Designing a minibinder against an anti-sigma factor antagonist

The target is an anti-sigma factor antagonist from Actinomycetota, possibly a single domain of it: MARQVQSQPGEHELRARSARRATHAGGGPLEEQREAAAGATSAADSTNCEINERWVDRNVVVSVAGVVDMLTAPQLEQAIRAGLAKEPAGLVVDFSAVEFLASAGMGILVAIHDELSSGVTFCVVAEGPATSRPLKLLGIADIIPLYASVDEALAALSA

The starting binder has 68 residues and three helices: NREREEIFEFFKSEIEYTVSYLRREGLDSRESRRVAFADLAASFRLLGLSDEEILFFFKYFLKAINEQ

Computed backbone of the complex, before any changes:
């Protein structure tokens, strides 16, 4: 975001607020501070999000539990990109245990979808008002395949 | 128009969620709102909205908030 000449609202607020981090307001180092502290302390529910990776044949399933918001979305992105770096045939983002899915998480899905070459099949598992509804409402389900369960997603990847 | 309103209500609820979280982390209401809007703008860019579209959404949000 740190392009030259940013039409930024409030340059003082934006002393790197959005350029490096949308959470740089008043507590500008807050996000970096929290990420560094979370890495060091690893509170039990570090930012209320738990992400696990598992493999089924050549497909990786990135399972997310809890809340995907502005604070935890970077963890989701890192987990997806780490899975992709292992060159799977397909990658499933499993939101079945997600309680809240904010636009930051959905934006990551779109960004990754737009970057993917045709060699990796990318899809999402979500069902319910906290996850599949916003994905359908914002049109993301029209471009990224959405399944109700991991079993259905894996079956579709095998076809 | 109803689907458009549902989309705005979704983002309004998301801002409220983010503001509540930031308040618990110690930011006052004004700072919490500013951070929440900045975060939403970053998310809009990831979703593919142009700067003009983002400004249009924020104009709507500010109008709705000020009418409260």

The target's site combines loop residues, including Asp69, Met70, Leu71 and Phe100, with a helical stretch from Ser103 to Ala111 and a largely nonpolar patch around Pro134, Leu137 and Leu138. The binder meets it with its first two helices. All contacts and outcomes here come from computed structures and assessments of their interfaces, not from measurements. Each variant changes the binder, and is built on and compared with the best design so far.

What is the expected binding outcome of D39N with L46I? Predicted binding is about unchanged, so the starting design stays. In binder helix 2, Asn39 rests against target Met70 as the aspartate did. Ile46 keeps the leucine's contact with target Gly107 and adds Pro29, Leu30 and Gln33, but the binder shifts and its Ser43 loses a hydrogen bond to the target's Ala104 backbone.

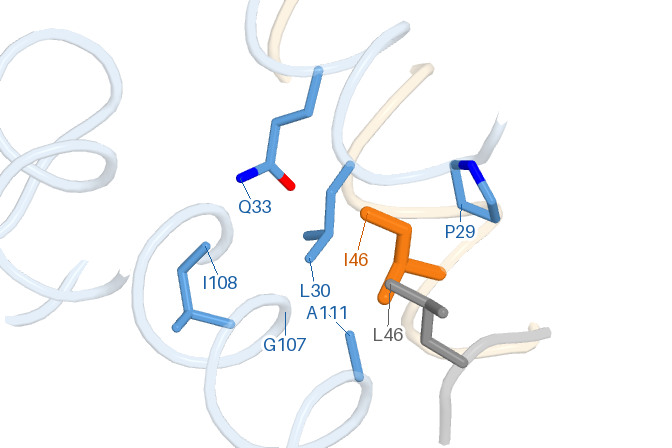
L46I near target Pro29, Leu30, Gln33 and Gly107, with the old side chain gray, the new one orange and target residues blue. These views use one predicted model apiece and draw its polar contacts as dashes; some don't hold up in repeat predictions, and the text doesn't count them.

Is the S43N and F56Y variant worth synthesizing for tighter binding? Likely yes: it is predicted to bind better, and both changes are kept. The binder takes a different pose, with Asn43 in helix 2 lying against target Ser103 and Ala104 without the serine's hydrogen bond. Position 56, in helix 3, has no lasting contact before or after. Neither change can be credited alone.

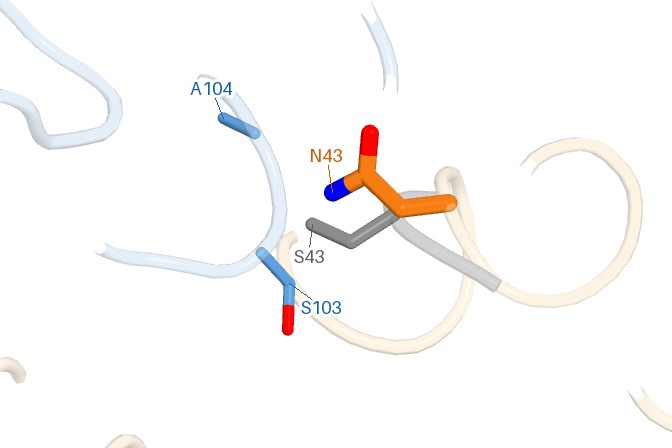
S43N beside target Ser103 and Ala104.

Does L46V with L47P improve, impair or maintain binding? It is predicted to impair binding greatly and is dropped. Binder position 46 moves from target Gly107 to Leu138, while position 47 trades target Ser103, Met106 and Leu138 for Val110, Ile140 and Ile143. Proline lacks a backbone hydrogen-bond donor and may distort helix 2.

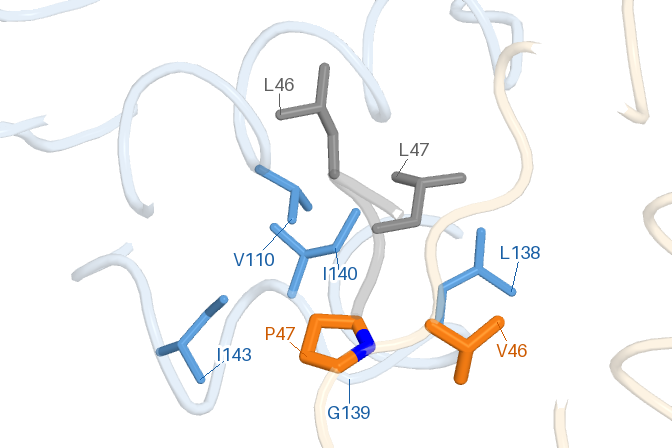
L46V and L47P near target Val110, Leu138 and Ile140, with the old binder overlaid on the new pose.

What should we expect from E25R with L55F? Probably diminished binding in the model, so neither is kept. In binder helix 1, Arg25 forms a salt bridge to target Asp45 where the glutamate had no stable partner, and position 55 stays off the interface. The binder shifts and its Thr18 leaves target Met70, which may outweigh the new charge pair.

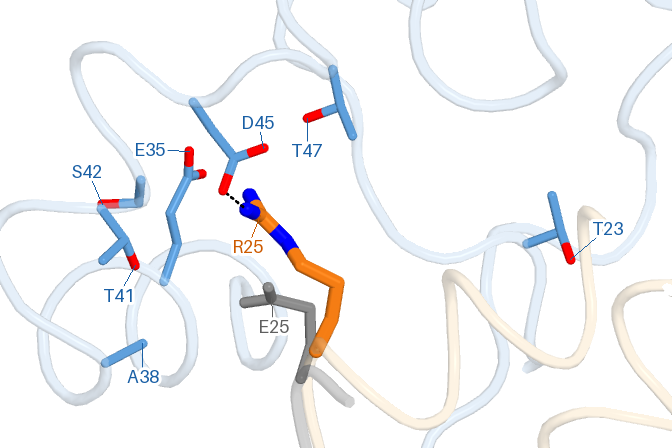
E25R with target Glu35, Ser42 and Asp45.

Is D39N alone worth making? No, it is predicted to bind worse and is set aside. Binder position 39 still touches target Met70. As the pose shifts, binder Tyr17 and Asn43 gain hydrogen bonds to target Asp69 and Ser103 respectively, but binder Leu47 leaves target Ser103 and Leu138 for Ile140. That packing may be worth more than the added bonds.

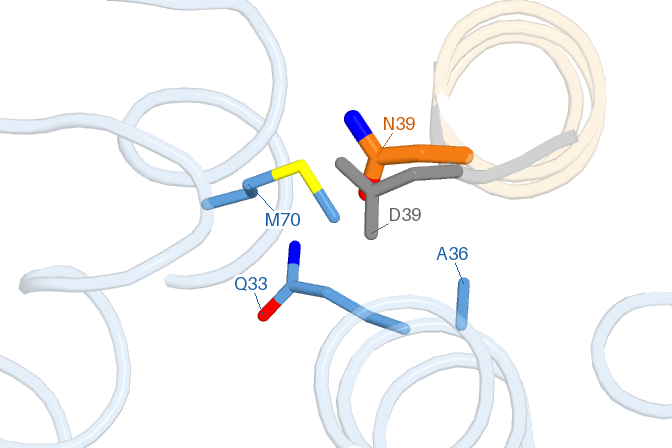
D39N near target Gln33, Ala36 and Met70, with the old binder overlaid on the new pose.

Does F11H with E25N help, harm or preserve binding? The prediction is far worse, and the pair is discarded. Beforehand, binder Phe11 lies against target Leu138 and binder Glu25 has no regular partner. The variant cannot be placed reliably, so its contacts are unknown, though polar histidine may suit a leucine neighbor less well than phenylalanine does.

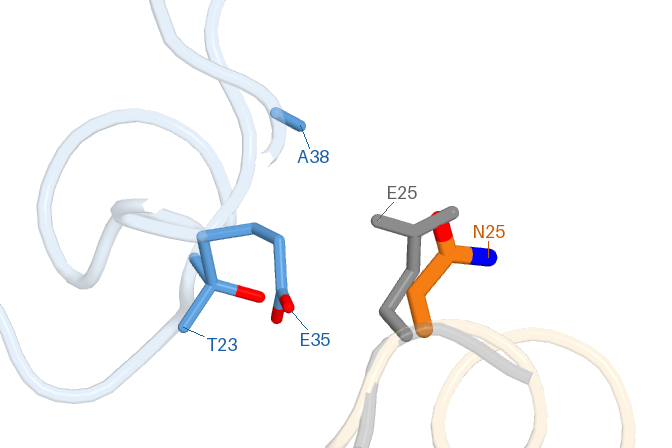
E25N near target Thr23, Glu35 and Ala38, with the variant overlaid on the earlier pose.

What is the likely outcome of E3F with S50Y? Computed binding weakens, so neither is kept. Binder Phe3 settles against target Leu137, which the glutamate only grazed, while loop position 50 remains without a steady contact. The binder sits differently, and these contacts do not explain the loss.

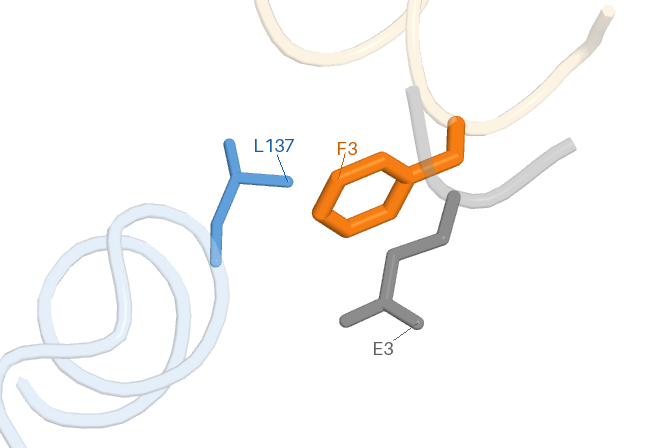
E3F beside target Leu137.

Would L22F with L46Q be worth synthesizing? No, it is expected to bind far worse and is dropped. In a different pose, binder Phe22 reaches target Met70, which the leucine did not hold, and binder Gln46 stays on target Gly107. Glycine offers no side chain to pair with an amide, so glutamine may be costly to bury here.

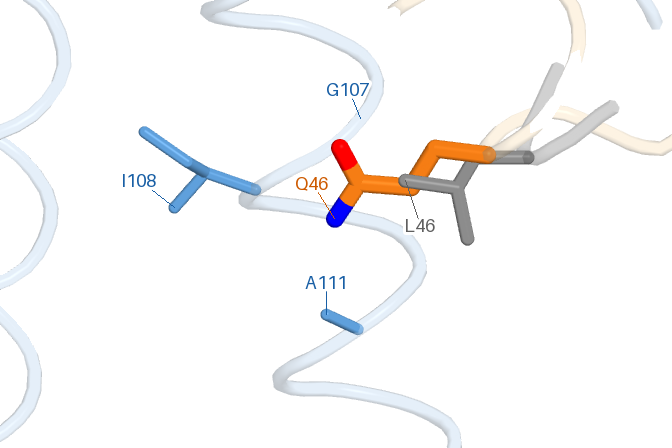
L46Q near target Gly107, Ile108 and Ala111, with the old binder overlaid on the new pose.

Does E3R with K63E improve, impair or maintain binding? It is predicted to improve binding, and both changes carry forward. Where the glutamate only brushed target Leu137, binder Arg3 hydrogen-bonds to its backbone, a job suited to a long donor side chain. Position 63 in helix 3 stays off the interface. The gain, which belongs to the pair, comes despite binder Glu6 losing its salt bridge to target Arg133 and binder Thr18 leaving target Met70.

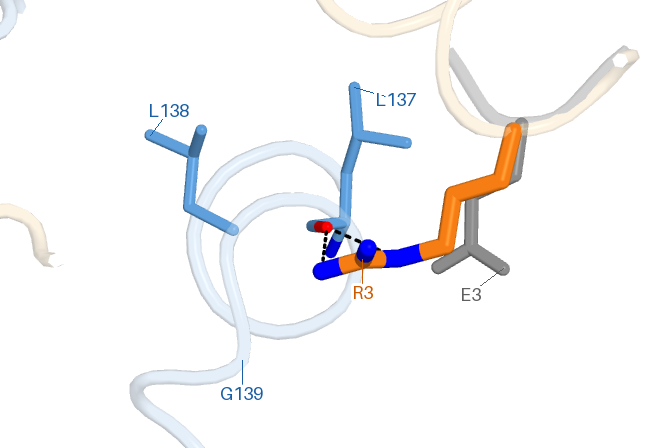
E3R near target Leu137, Leu138 and Gly139, with the old binder overlaid on the new pose.

What is the expected outcome of E14A with R24Q? Predicted binding falls sharply, and both are rejected. Binder Glu14 lies against target Phe100, Ala102 and Ser103, hydrogen-bonding to that serine's side chain and backbone, whereas binder Arg24 has no stable contact. The variant has no trustworthy placement. Alanine cannot make those bonds, which makes E14A the likelier cause.

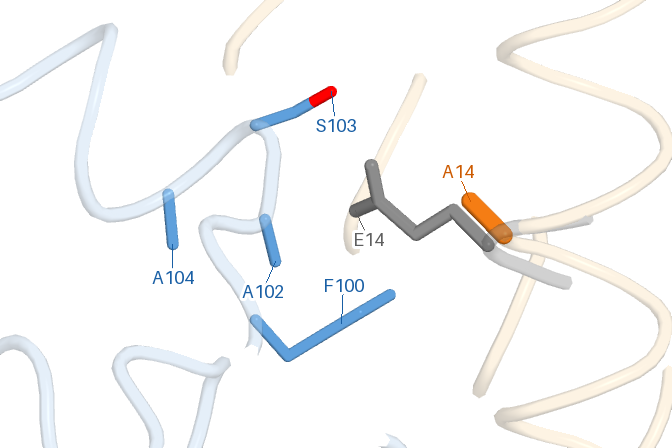
E14A near target Phe100, Ala102 and Ser103, with the variant overlaid on the earlier pose.

Is D39N worth making on the design that now carries E3R and K63E? Likely yes: predicted binding improves, and the change is kept. Binder Asn39 retains the aspartate's contact with target Met70, and a shift returns binder Thr18 to that methionine. The same change fared worse when Thr18 was already in contact, so the benefit may come from restoring that packing rather than simply removing a charge.

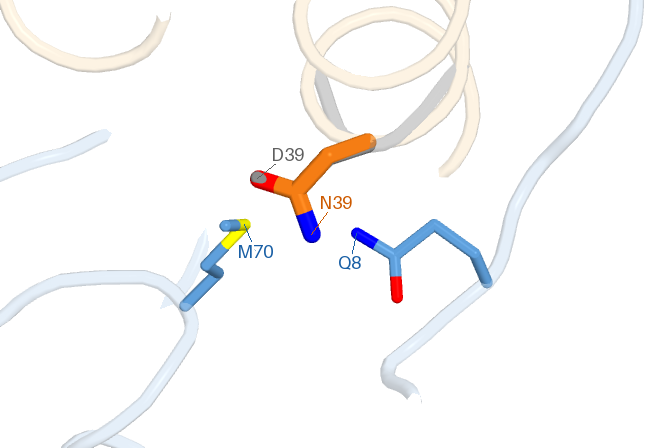
D39N near target Gln8 and Met70, with the old binder overlaid on the new pose.

Does F11M strengthen, weaken or maintain binding? It weakens modelled binding, so binder Phe11 stays. The ring rests on target Leu138, whereas methionine finds no lasting contact and the pose changes. This single change suggests that a flexible nonpolar chain cannot stand in for the broad, rigid ring.

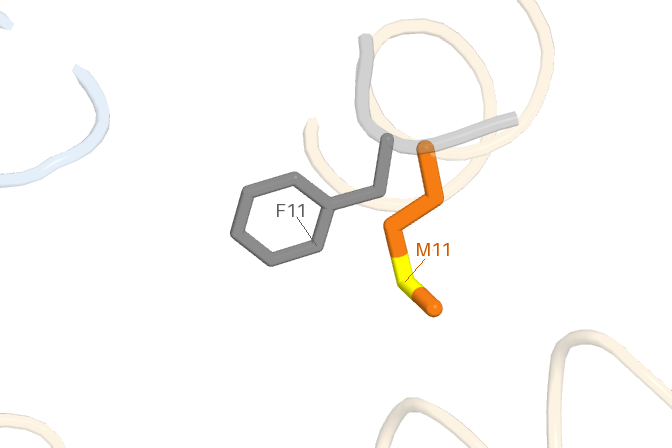
F11M with the old binder overlaid on the new pose and no target residue close enough to draw.

What should we expect from E5R with Y17R? Much weaker predicted binding, so both are dropped. Binder position 5 stays off the interface. Binder Tyr17 touches target Asp69 and Phe100, but arginine keeps only Phe100 and forms no salt bridge with the aspartate. An aromatic face may fit these loops better than a positive charge.

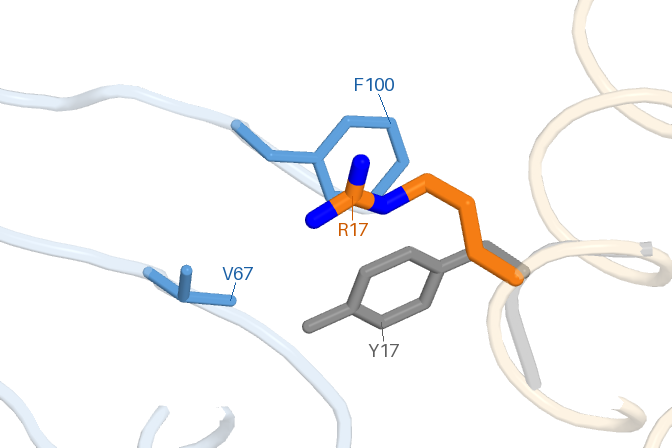
Y17R near target Val67 and Phe100, with the old binder overlaid on the new pose.

Is L46Y with I65Q worth synthesizing? No, computed binding is far worse, and neither is kept. Binder Leu46 covers target Gly107, Val110 and Ala111. Tyrosine loses Val110, and in the shifted pose binder Glu14 leaves target Phe100. The ring may be too bulky, although I65Q, off the interface, could also unsettle helix 3.

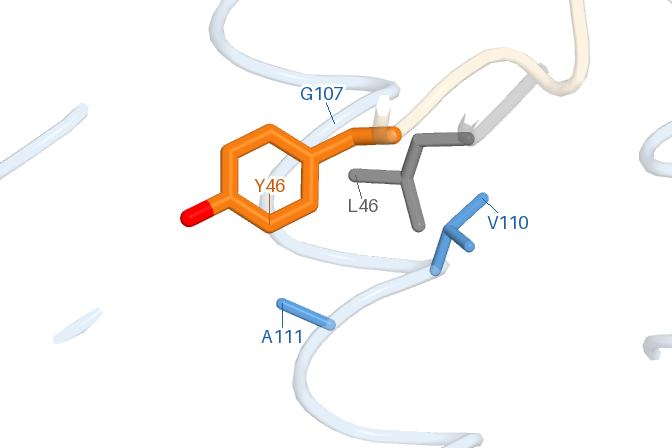
L46Y beside target Gly107, Val110 and Ala111.

Does F10Y with Y17R improve, impair or maintain binding? It is predicted to impair binding severely and is discarded. Binder Tyr10 keeps target Pro134 and gains hydrogen bonds to the Leu101 and Ala130 backbones, but loses Met106. Binder Arg17 again gives up target Asp69. Although the binder's Phe11 and Asn43 gain contacts, its Leu46 leaves target Gly107 and Ala111 and its Leu47 leaves target Leu138. The new bonds apparently do not repay the lost packing.

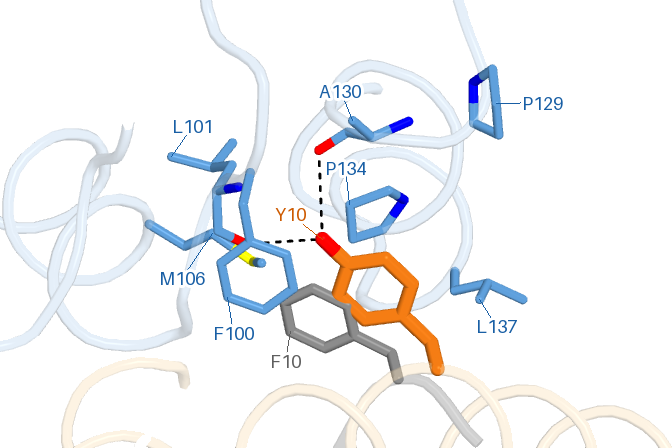
F10Y near target Leu101, Met106, Ala130 and Pro134, with the old binder overlaid on the new pose.

What is the expected outcome of V35K? Predicted binding diminishes, so valine stays. Neither side chain holds the target from this helix 2 position, suggesting an indirect effect. Binder Asn43 and Phe44 gain contacts with target Ala104 and Ser103 respectively, while binder Leu46 loses target Ala111 and binder Leu47 loses target Leu138.

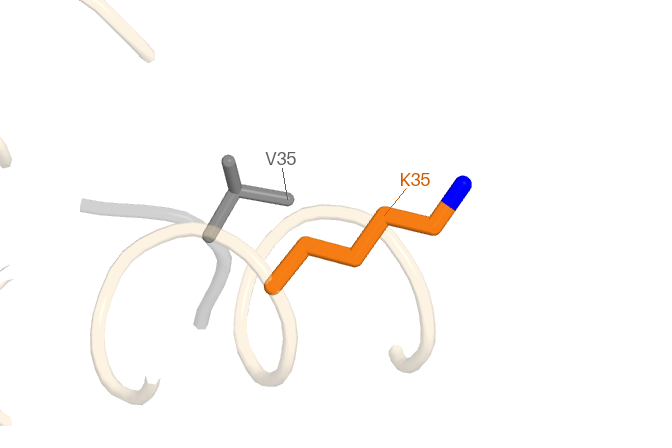
V35K with the old binder overlaid on the new pose and no target residue close enough to draw.

Is F37W worth making? No, it is expected to bind worse and is dropped. Neither ring at this binder position engages the target steadily. The pose shifts, perhaps because helix 2 must accommodate a larger side chain, but the contacts do not explain the result.

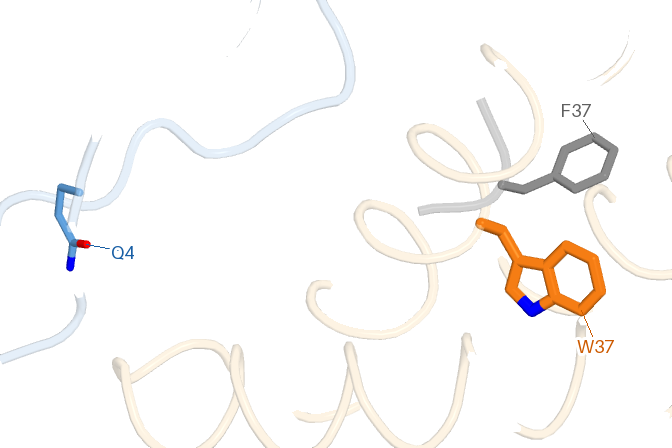
F37W near target Gln4.

The best design overall carries E3R, D39N, S43N, F56Y and K63E. It has a confidently modelled interface and is predicted to bind far better than the start: NRRREEIFEFFKSEIEYTVSYLRREGLDSRESRRVAFANLAANFRLLGLSDEEILYFFKYFLEAINEQ

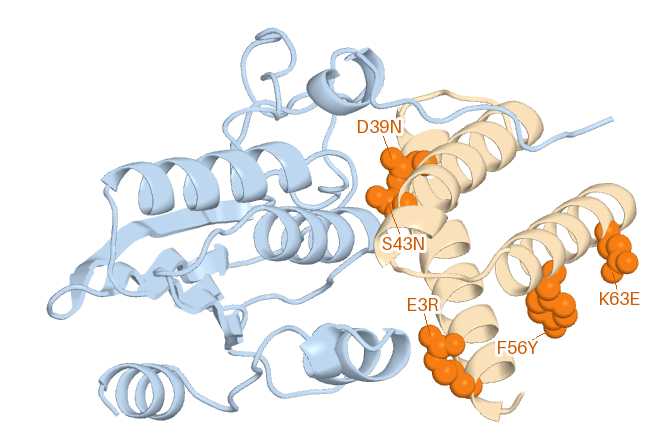
The final complex, with the target pale blue, the binder pale orange and side chains that differ from the start as orange spheres.

In binder helix 1, the predictions favor a glutamate at position 14 to hydrogen-bond with target Ser103, surrounded by aromatic residues: Phe10 on target Met106 and Pro134, Phe11 on target Leu138, and Tyr17 on target Asp69 and Phe100. The favored design also has binder Arg3 bonding to the target's Leu137 backbone and binder Glu6 again paired with target Arg133.

In binder helix 2, they favor leucines at 46 and 47 against the target's nonpolar helical surface, and accommodate Asn43 beside target Ser103. Binder Asn39 joins Thr18 and Leu22 around target Met70, though its value depends on the rest of the sequence.

The predictions argue against removing the binder's Glu14, replacing its interface rings, or putting proline, polar or bulky residues in place of the leucine pair, although much of that evidence comes from paired changes. They tend to favor preserving this packing over adding a hydrogen bond or salt bridge at its expense.